# Reading a minibinder interface with a bacterial DUF4325 protein

Target, a bacterial DUF4325 domain-containing protein or one domain of it: MQTINLKKFGTVLISRPEGLEAFRAIRPSLNTSQPVAVDFEGVLTVTSGWFDEFLTNLAEHFSGRVELLPTANASVRAVLPVLAVQRDDAAAGVLKRAMTVMNLPTLS

Starting binder, 64 residues: SNFEEKLYEYEEDVMLLYRAGRRHRDTPFGKLILKVAKNIVDAIPDEEIKEFFKELFEYYDSLQ

Here is the predicted structure of the unmutated complex.
């Protein structure tokens, strides 16, 4: 399983356009014949717009075969439940599995 | 203008969390979301945008 270390894009991950650019930068190197993991290690801050854009594109590219590695990072743990609200795209299952693993609440 | 374009971009990143934290503010997790939203504002490199959201949060925090 290939792993994407988000720290490679910076320690402060802000803005939706930057999230799209990050995905586009690595897309040519991704192998969709196997699932991908996302690693938050070393990231200080991630925002909802950056991560929503990055994850939406990644999950679509991998048909939902994305696993978010557990983290104690407060911004990640706040962002995931907020992004999971009322969605039905390829990222929906990714977020739900990650929230279960990280023991995060479902918001309504 | 450039300020308005940047503001629009950051507004999504900041306000989605802030509104969710306000909605759930009576819970420990809602309080965590609010703290994270404020930390994100502090991490914004553009000082004019950062000050805008700090003032906005101070205003809404002064309400109930």
């Amino acid at each position: 399983m290939q792993t994407i270390n988000l720290k490679k894009f910076g320690t402060v991950l802000i803005s939706r356009p930057e999230g799209l650019e990050a995905f586009r930068a690595i897309r040519p190197s991704l192998n969709t014949s196997q699932p991908v993991a996302v690693d938050f290690e070393g990231v200080l801050t991630v925002t909802s717009g950056w991560f929503d854009e990055f994850l939406t594109n990644l999950a679509e590219h991998f048909s939902g075969r994305v696993e978010l590695l557990p983290t104690a990072n407060a911004s990640v743990r706040a962002v995931l439940p907020v992004l999971a609200v009322q969605r039905d795209d390829a990222a929906a299952g990714v977020l739900k599995r990650a929230m279960t693993v990280m023991n995060l609440p479902t918001l309504s | 203008s450039n300020f308005e374009e940047k503001l629009y971009e950051y507004e999504e990143d900041v306000m989605l969390l802030y509104r969710a934290g306000r909605r759930h503010r009576d819970t420990p997790f809602g309080k965590l979301i609010l703290k994270v939203a404020k930390n994100i504002v502090d991490a914004i490199p553009d000082e004019e945008i950062k000050e805008f959201f700090k003032e906005l949060f101070e205003y809404y925090d002064s309400l109930q």

The target's site includes a stretch from Val12 to Pro17, another from Thr45 to Trp50, a largely nonpolar helical face from Ala74 to Leu83, and a tail carrying Pro105, Leu107 and Ser108. The binder meets it with helices 1 and 2.

All structures and binding outcomes here are predictions, with no experimental measurements behind them. Each variant is built on and compared with the working design, the best one so far. Substitutions always refer to the binder.

## 1. L32R and V36L

Do L32R and V36L, both in helix 2, damage the interface?

Result: Yes, predicted binding suffers greatly, and both are discarded. Binder Val36 packs against target Ala74, Ser75 and Ala78, while Leu32 grazes Ala74. The variant has no reliable docked arrangement. Either larger side chain might crowd this close-fitting helix.

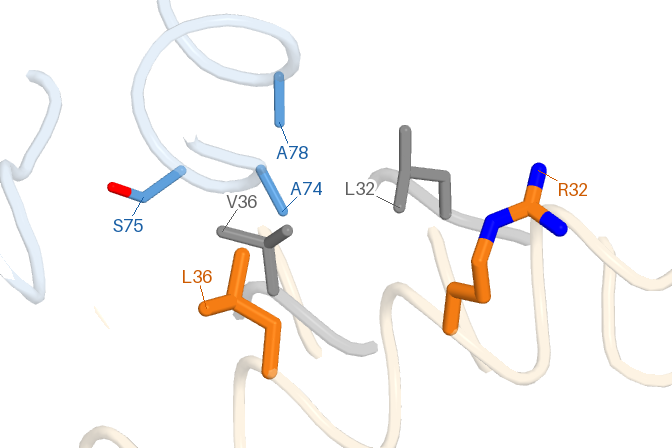
L32R and V36L near target Ala74, Ser75 and Ala78, with old side chains gray, new ones orange and target residues blue. Dashes in these pictures mark polar contacts in a single prediction; the discussion ignores those that don't recur across predictions.

## 2. Y8K

Would Y8K, in helix 1, tighten or loosen the grip?

Result: Neither, likely, so Tyr8 stays. Neither tyrosine nor lysine makes lasting contact with the target. A backbone hydrogen bond appears between binder Asp13 and target Ser48, without evident benefit.

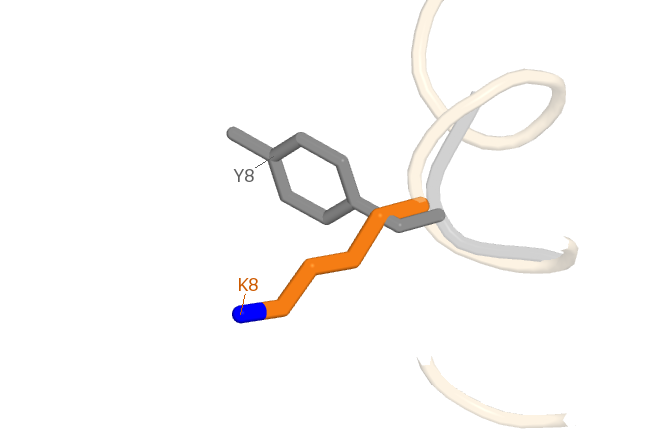
Y8K, with no target residue close enough to draw.

## 3. A43G and I44V

Is pairing A43G, at the end of helix 2, with I44V, in the following loop, bad news for binding?

Result: Yes, predicted binding falls sharply, and the pair is dropped. Binder Ala43 only brushes target Val12 and Ile14, and Ile44 has no stable target contact, yet the variant cannot be placed with confidence. Flexible glycine or smaller valine may unsettle the binder's own fold.

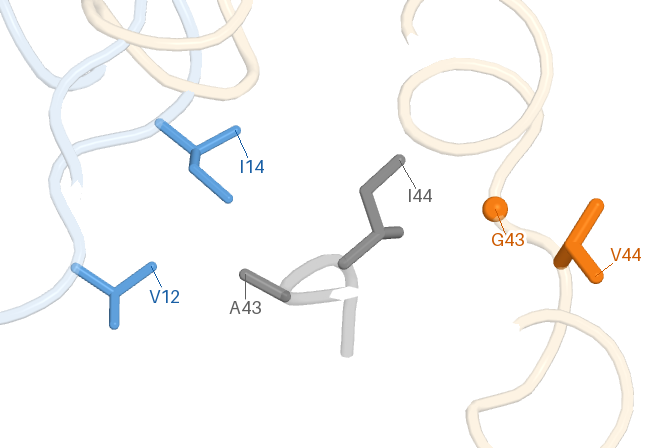
A43G and I44V overlaid on the working design's pose, near target Val12 and Ile14.

## 4. I33L

Can you tell whether I33L, in helix 2, harms the interface?

Result: Binding likely holds, and Ile33 stays. Isoleucine lightly touches target Ala78, Val82 and Leu107, whereas leucine packs against Ala78 and Val82. Binder Phe29 also reaches Ala78, but the closer fit brings no clear gain.

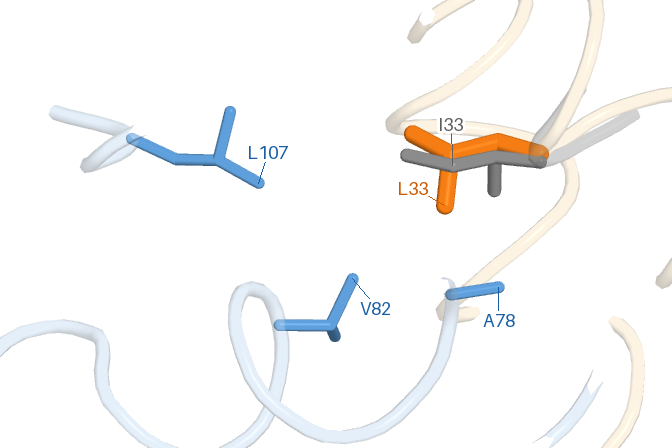
I33L beside target Ala78, Val82 and Leu107.

## 5. E9M and D13R

Would E9M with D13R, both in helix 1, strengthen or weaken the hold?

Result: The prediction is far weaker, with no dependable pose, and neither is kept. Binder Glu9 hydrogen-bonds to target Ser15 and lies against Pro17. Binder Asp13 hydrogen-bonds to target Thr47 and the backbone of Ser15, Gly49 and Trp50. Long, positive arginine seems a poor replacement for that compact acceptor, though methionine's effect is not separated out.

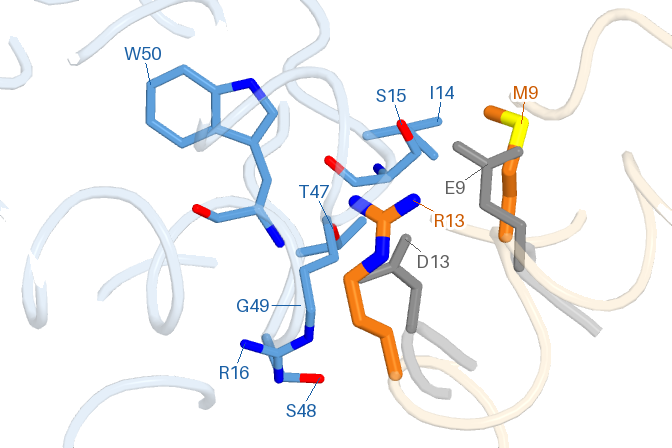
E9M and D13R overlaid on the working design's pose, near target Ser15, Thr47, Gly49 and Trp50.

## 6. I44P

Does I44P, in the loop after helix 2, spell trouble for binding?

Result: Yes, predicted binding is much worse, so Ile44 stays. The variant finds no convincing pose, although isoleucine has no persistent target contact to lose. Proline may distort the loop or remove internal packing that supports the binding helices.

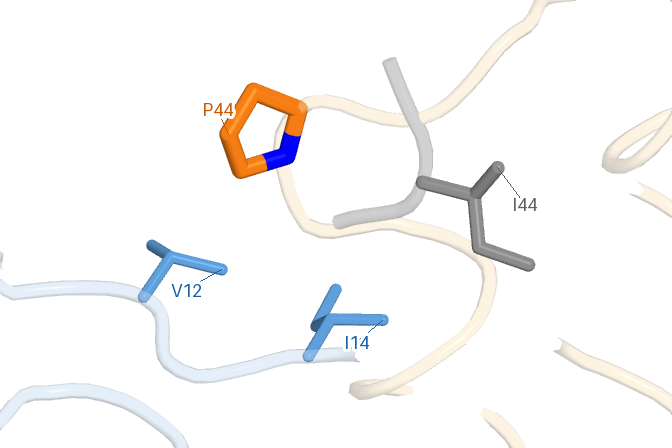
I44P overlaid on the working design's pose, near target Val12 and Ile14.

## 7. L17M and F29N

Is the interface damaged by L17M in helix 1 with F29N in helix 2?

Result: Yes, modelled binding suffers badly, and both are rejected. Methionine keeps Leu17's contacts with target Val79 and Val82 and adds Ser48 and Ala78. Binder Phe29 covers target Arg77, Pro81, Pro105 and Leu107, but asparagine retains only Pro105. Losing that nonpolar cover is a plausible cause, though neither substitution is tested alone.

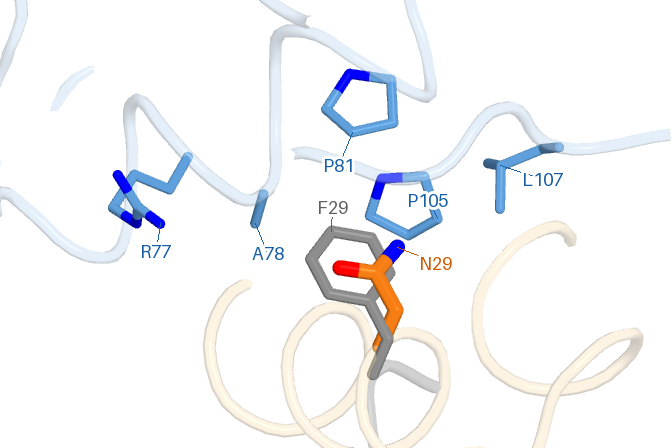
F29N beside target Arg77, Pro81, Pro105 and Leu107.

## 8. E9D and L32I

Would E9D in helix 1 with L32I in helix 2 tighten or loosen the grip?

Result: Neither, in the prediction, and the working design stands. Shorter aspartate gives up Glu9's contacts with target Ser15 and Pro17. Isoleucine loses Leu32's faint touch on target Ala74, and binder Phe29 slips off target Leu107. Glu9's hydrogen bond therefore appears dispensable.

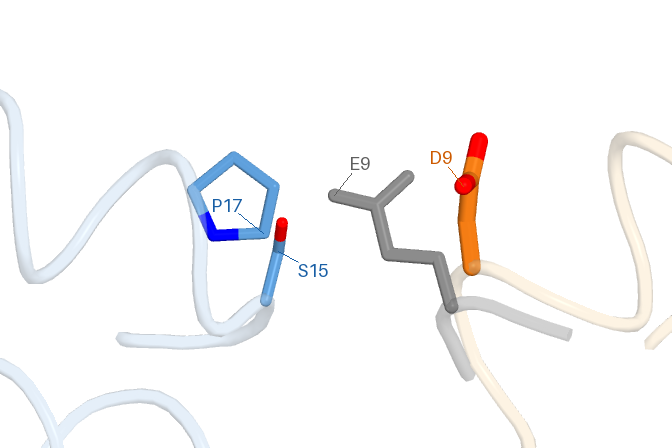
E9D near target Ser15 and Pro17.

## 9. E9L

Is E9L by itself bad news for binding?

Result: No, predicted binding rises greatly, and this becomes the working design. Leucine packs against target Ser15 and Pro17 as glutamate did, without the hydrogen bond. It probably suits the nonpolar proline ring and avoids the cost of partly burying a charge.

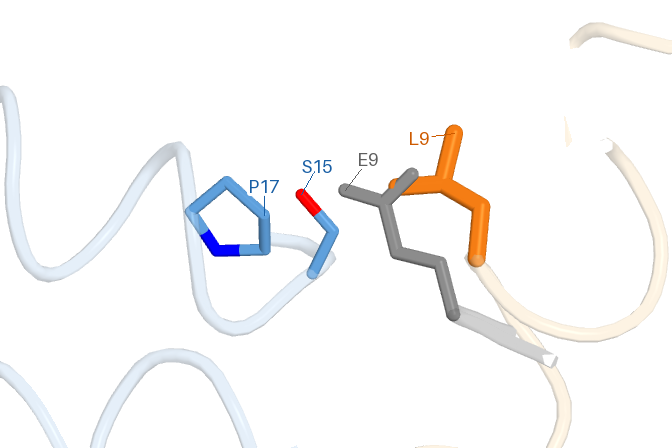
E9L beside target Ser15 and Pro17.

## 10. L16Q and F29S

Would you expect L16Q in helix 1 with F29S in helix 2 to harm the interface?

Result: Yes, computed binding drops steeply, and neither is carried forward. Glutamine keeps Leu16's contact with target Val82 and adds a hydrogen bond to Ser48. Serine abandons most of Phe29's patch, just skimming target Pro105 and Leu107. Both substitutions put polar groups against nonpolar surface, which new packing by binder Leu17, His24 and Ile33 apparently cannot offset.

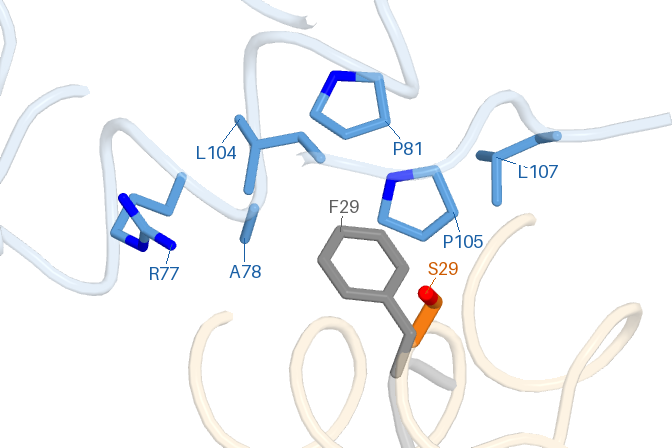
F29S near target Arg77, Pro81, Pro105 and Leu107.

## 11. D13S and F29P

Would D13S with F29P firm up or relax the hold?

Result: Relax it greatly, by prediction, so both are discarded. Serine hydrogen-bonds to target Thr47, Ser48 and the Ile14 backbone, but loses Asp13's bonds to the Ser15, Gly49 and Trp50 backbone. Proline keeps only target Pro105 from Phe29's patch, while binder Ile33 packs closer to target Val82 and Leu107. Either loss could explain the decline.

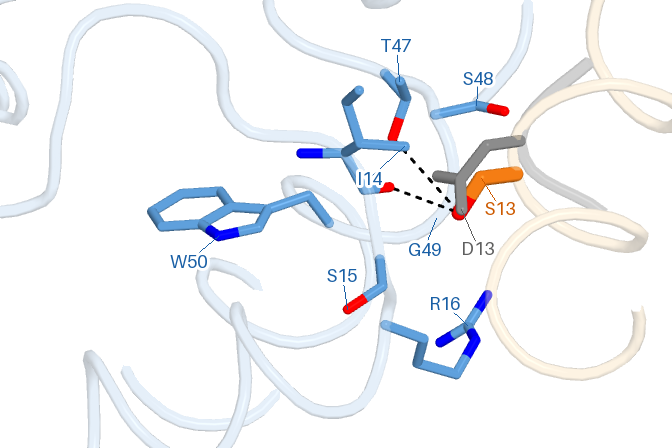
D13S among target Ile14, Ser15, Thr47, Ser48, Gly49 and Trp50.

## 12. F29I and I33L

Are F29I and I33L together a setback for binding?

Result: No, predicted binding improves, and both join the working design. Ile29 releases target Arg77 and Pro81 but keeps Pro105 and Leu107, while Leu33 settles against Ala78 and Val82. Binder Glu12 gains contacts with target Arg16, Ser48 and Gly49 and escapes the like charge of Asp52, although binder Asp13 loses its bond to target Trp50.

Position 29 evidently need not be aromatic. I33L alone was neutral before E9L, so the gain may reflect F29I or the combination.

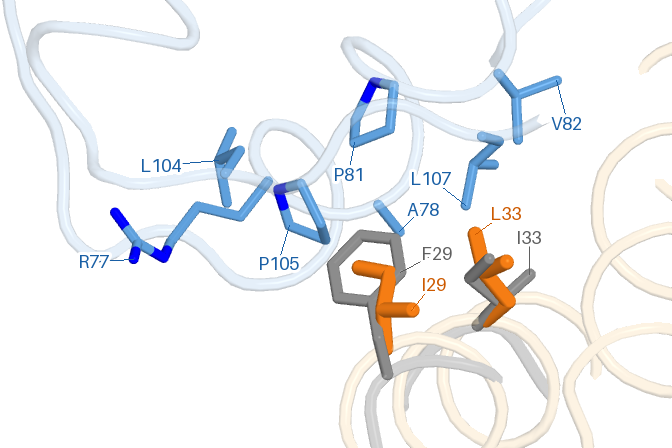
F29I and I33L beside target Ala78, Val82, Pro105 and Leu107.

## 13. H24L and A43I

Do H24L in helix 1 and A43I in helix 2 damage the interface?

Result: No, binding likely holds, but neither is adopted. Leucine rests on target Leu107 as histidine did. Isoleucine turns Ala43's slight touch on target Val12 into packing against Val12 and Thr45. Extra nonpolar bulk at these edges seems tolerated without being useful.

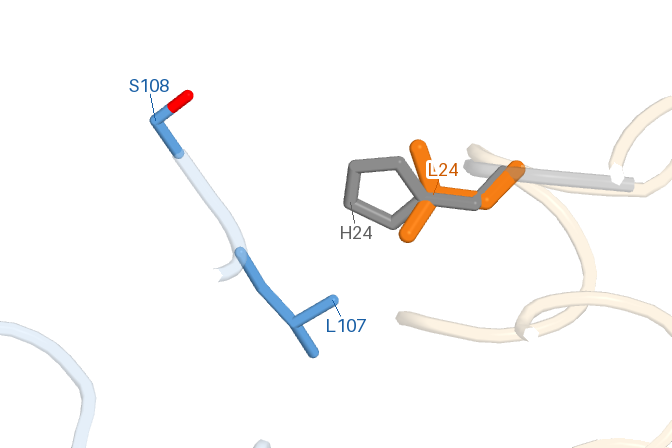
H24L near target Leu107 and Ser108.

## 14. L33R and K38Y

Would L33R with K38Y, both in helix 2, tighten or loosen the grip?

Result: Loosen it markedly, in the model, and both are dropped. Arginine keeps Leu33's contact with target Val82 and hydrogen-bonds to the Leu107 and Ser108 backbone, but leaves Ala78. Binder Glu12 also loses packing on target Arg16 and Gly49. Position 38 stays clear of the target with either side chain, making charge in the nonpolar patch the likelier culprit.

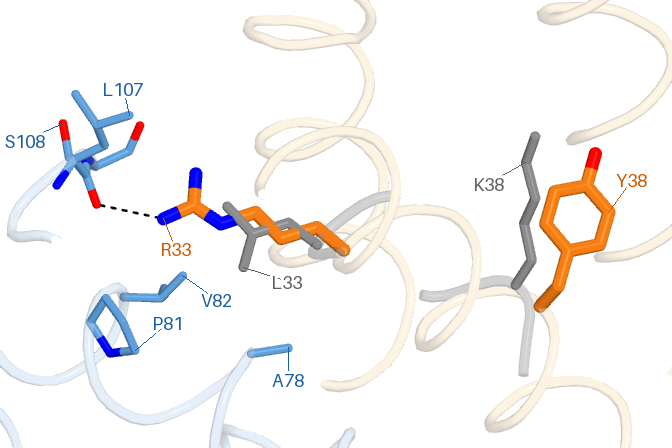
L33R and K38Y, with target Ala78, Val82, Leu107 and Ser108.

## 15. Y10L

Is Y10L, in helix 1, bad news for binding?

Result: Yes, predicted binding declines, so Tyr10 stays. Its ring lies against target Ile14, which leucine scarcely reaches. Binder Glu12 also loses packing on target Arg16 and nears the negative Asp52. The ring's reach may help seat this helix.

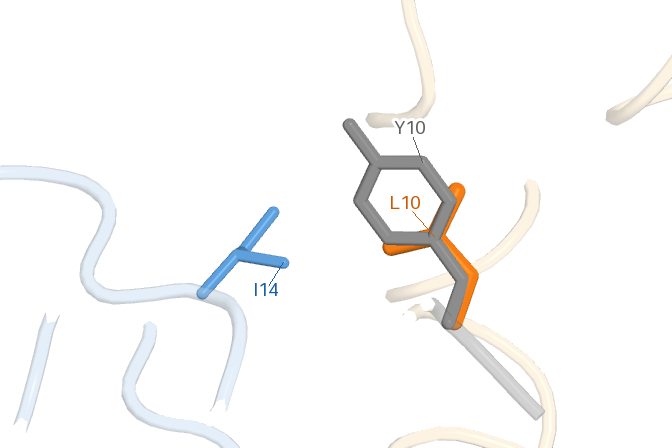
Y10L beside target Ile14.

## 16. I40T and F57L

Can you tell whether I40T in helix 2 with F57L in helix 3 hurts the interface?

Result: It likely benefits binding, and both enter the working design. Binder Ile40 packs against target Thr47, whereas threonine only skims Thr47 and Ile14. Neither residue at position 57 makes steady target contact, and binder Tyr10 gains packing on target Ser15. These contacts do not clearly explain the gain, and neither substitution can be credited alone.

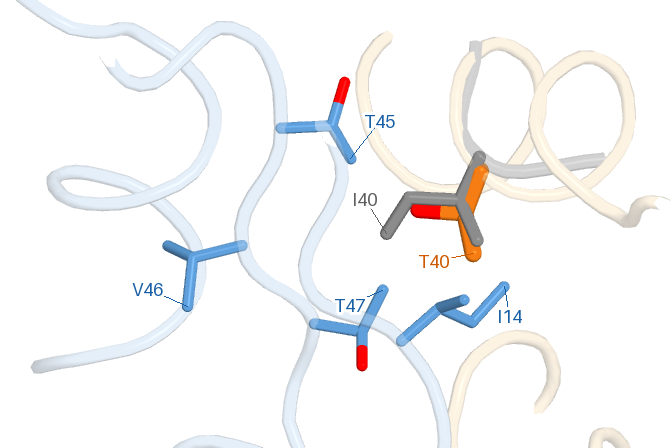
I40T near target Ile14, Thr45 and Thr47.

## 17. L9R and E12L

Would L9R with E12L, both in helix 1, strengthen or weaken the hold?

Result: Predicted binding weakens greatly, and neither is kept. Arginine retains Leu9's contact with target Pro17 and adds Ser15, but brings a positive charge near target Arg16. Leu12 preserves Glu12's contacts with target Ser48 and Gly49 while losing the salt bridge and packing with Arg16. Both changes plausibly worsen the charge match, even though binder Asp13 regains its bond to target Trp50.

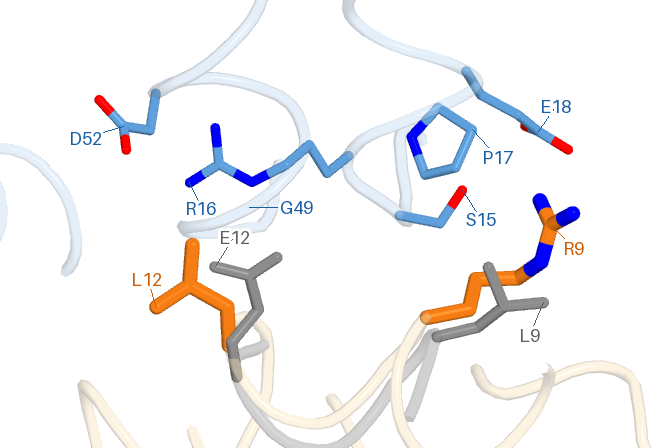
L9R and E12L near target Ser15, Arg16, Pro17 and Gly49.

## 18. D13Y

Does D13Y mean trouble for binding?

Result: Yes, predicted binding falls drastically, so Asp13 stays. Aspartate hydrogen-bonds to target Thr47 and the Ser15 and Gly49 backbone, whereas the tyrosine variant has no trustworthy pose. A bulky ring probably neither fits this polar niche nor replaces the carboxylate's bonds.

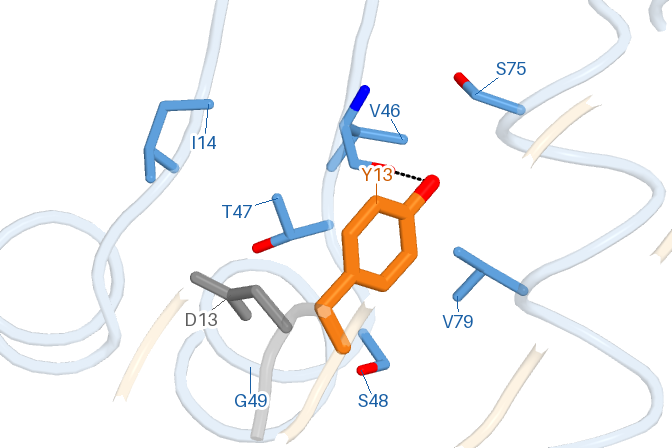
D13Y overlaid on the working design's pose, near target Ile14, Thr47, Ser48 and Gly49.

## The best design

Variant 16 is the overall best, carrying E9L, F29I, I33L, I40T and F57L. It has a confidently modelled interface and is predicted to bind far better than the start.

Final sequence: SNFEEKLYLYEEDVMLLYRAGRRHRDTPIGKLLLKVAKNTVDAIPDEEIKEFFKELLEYYDSLQ

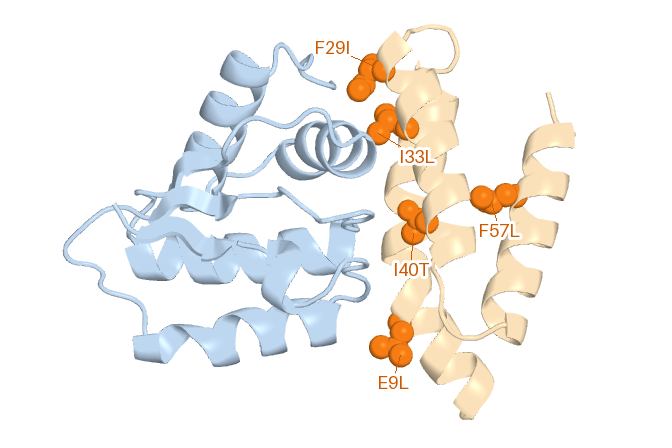
The final complex, with the target pale blue, the binder pale orange and side chains that differ from the start as orange spheres.

## What this target wants

On binder helix 1, the predictions favor a polar anchor flanked by nonpolar packing. Asp13 bonds to target Thr47 and nearby backbone, and every variant replacing it fares far worse. Binder Glu12 pairs with target Arg16, Tyr10 covers Ile14, and Leu9 rests on Pro17. That leucine provides the clearest gain from a single substitution.

Along the target's nonpolar helix and tail, the predictions favor hydrophobic partners: binder Leu16 and Leu17 against Val82 and Val79, Ile29 against Pro105 and Leu107, Leu33 against Ala78 and Val82, and compact Val36 against Ala74, Ser75 and Ala78. Thr40 and Leu57 are supported only as a pair.

The predictions disfavor proline at binder position 44, even without a target contact there. With less certainty, because the substitutions come in pairs, they also disfavor small polar residues or proline at 29, arginine at 9, 32 or 33, and glycine at 43. New hydrogen bonds alone are no assurance of better predicted binding when nonpolar packing is lost.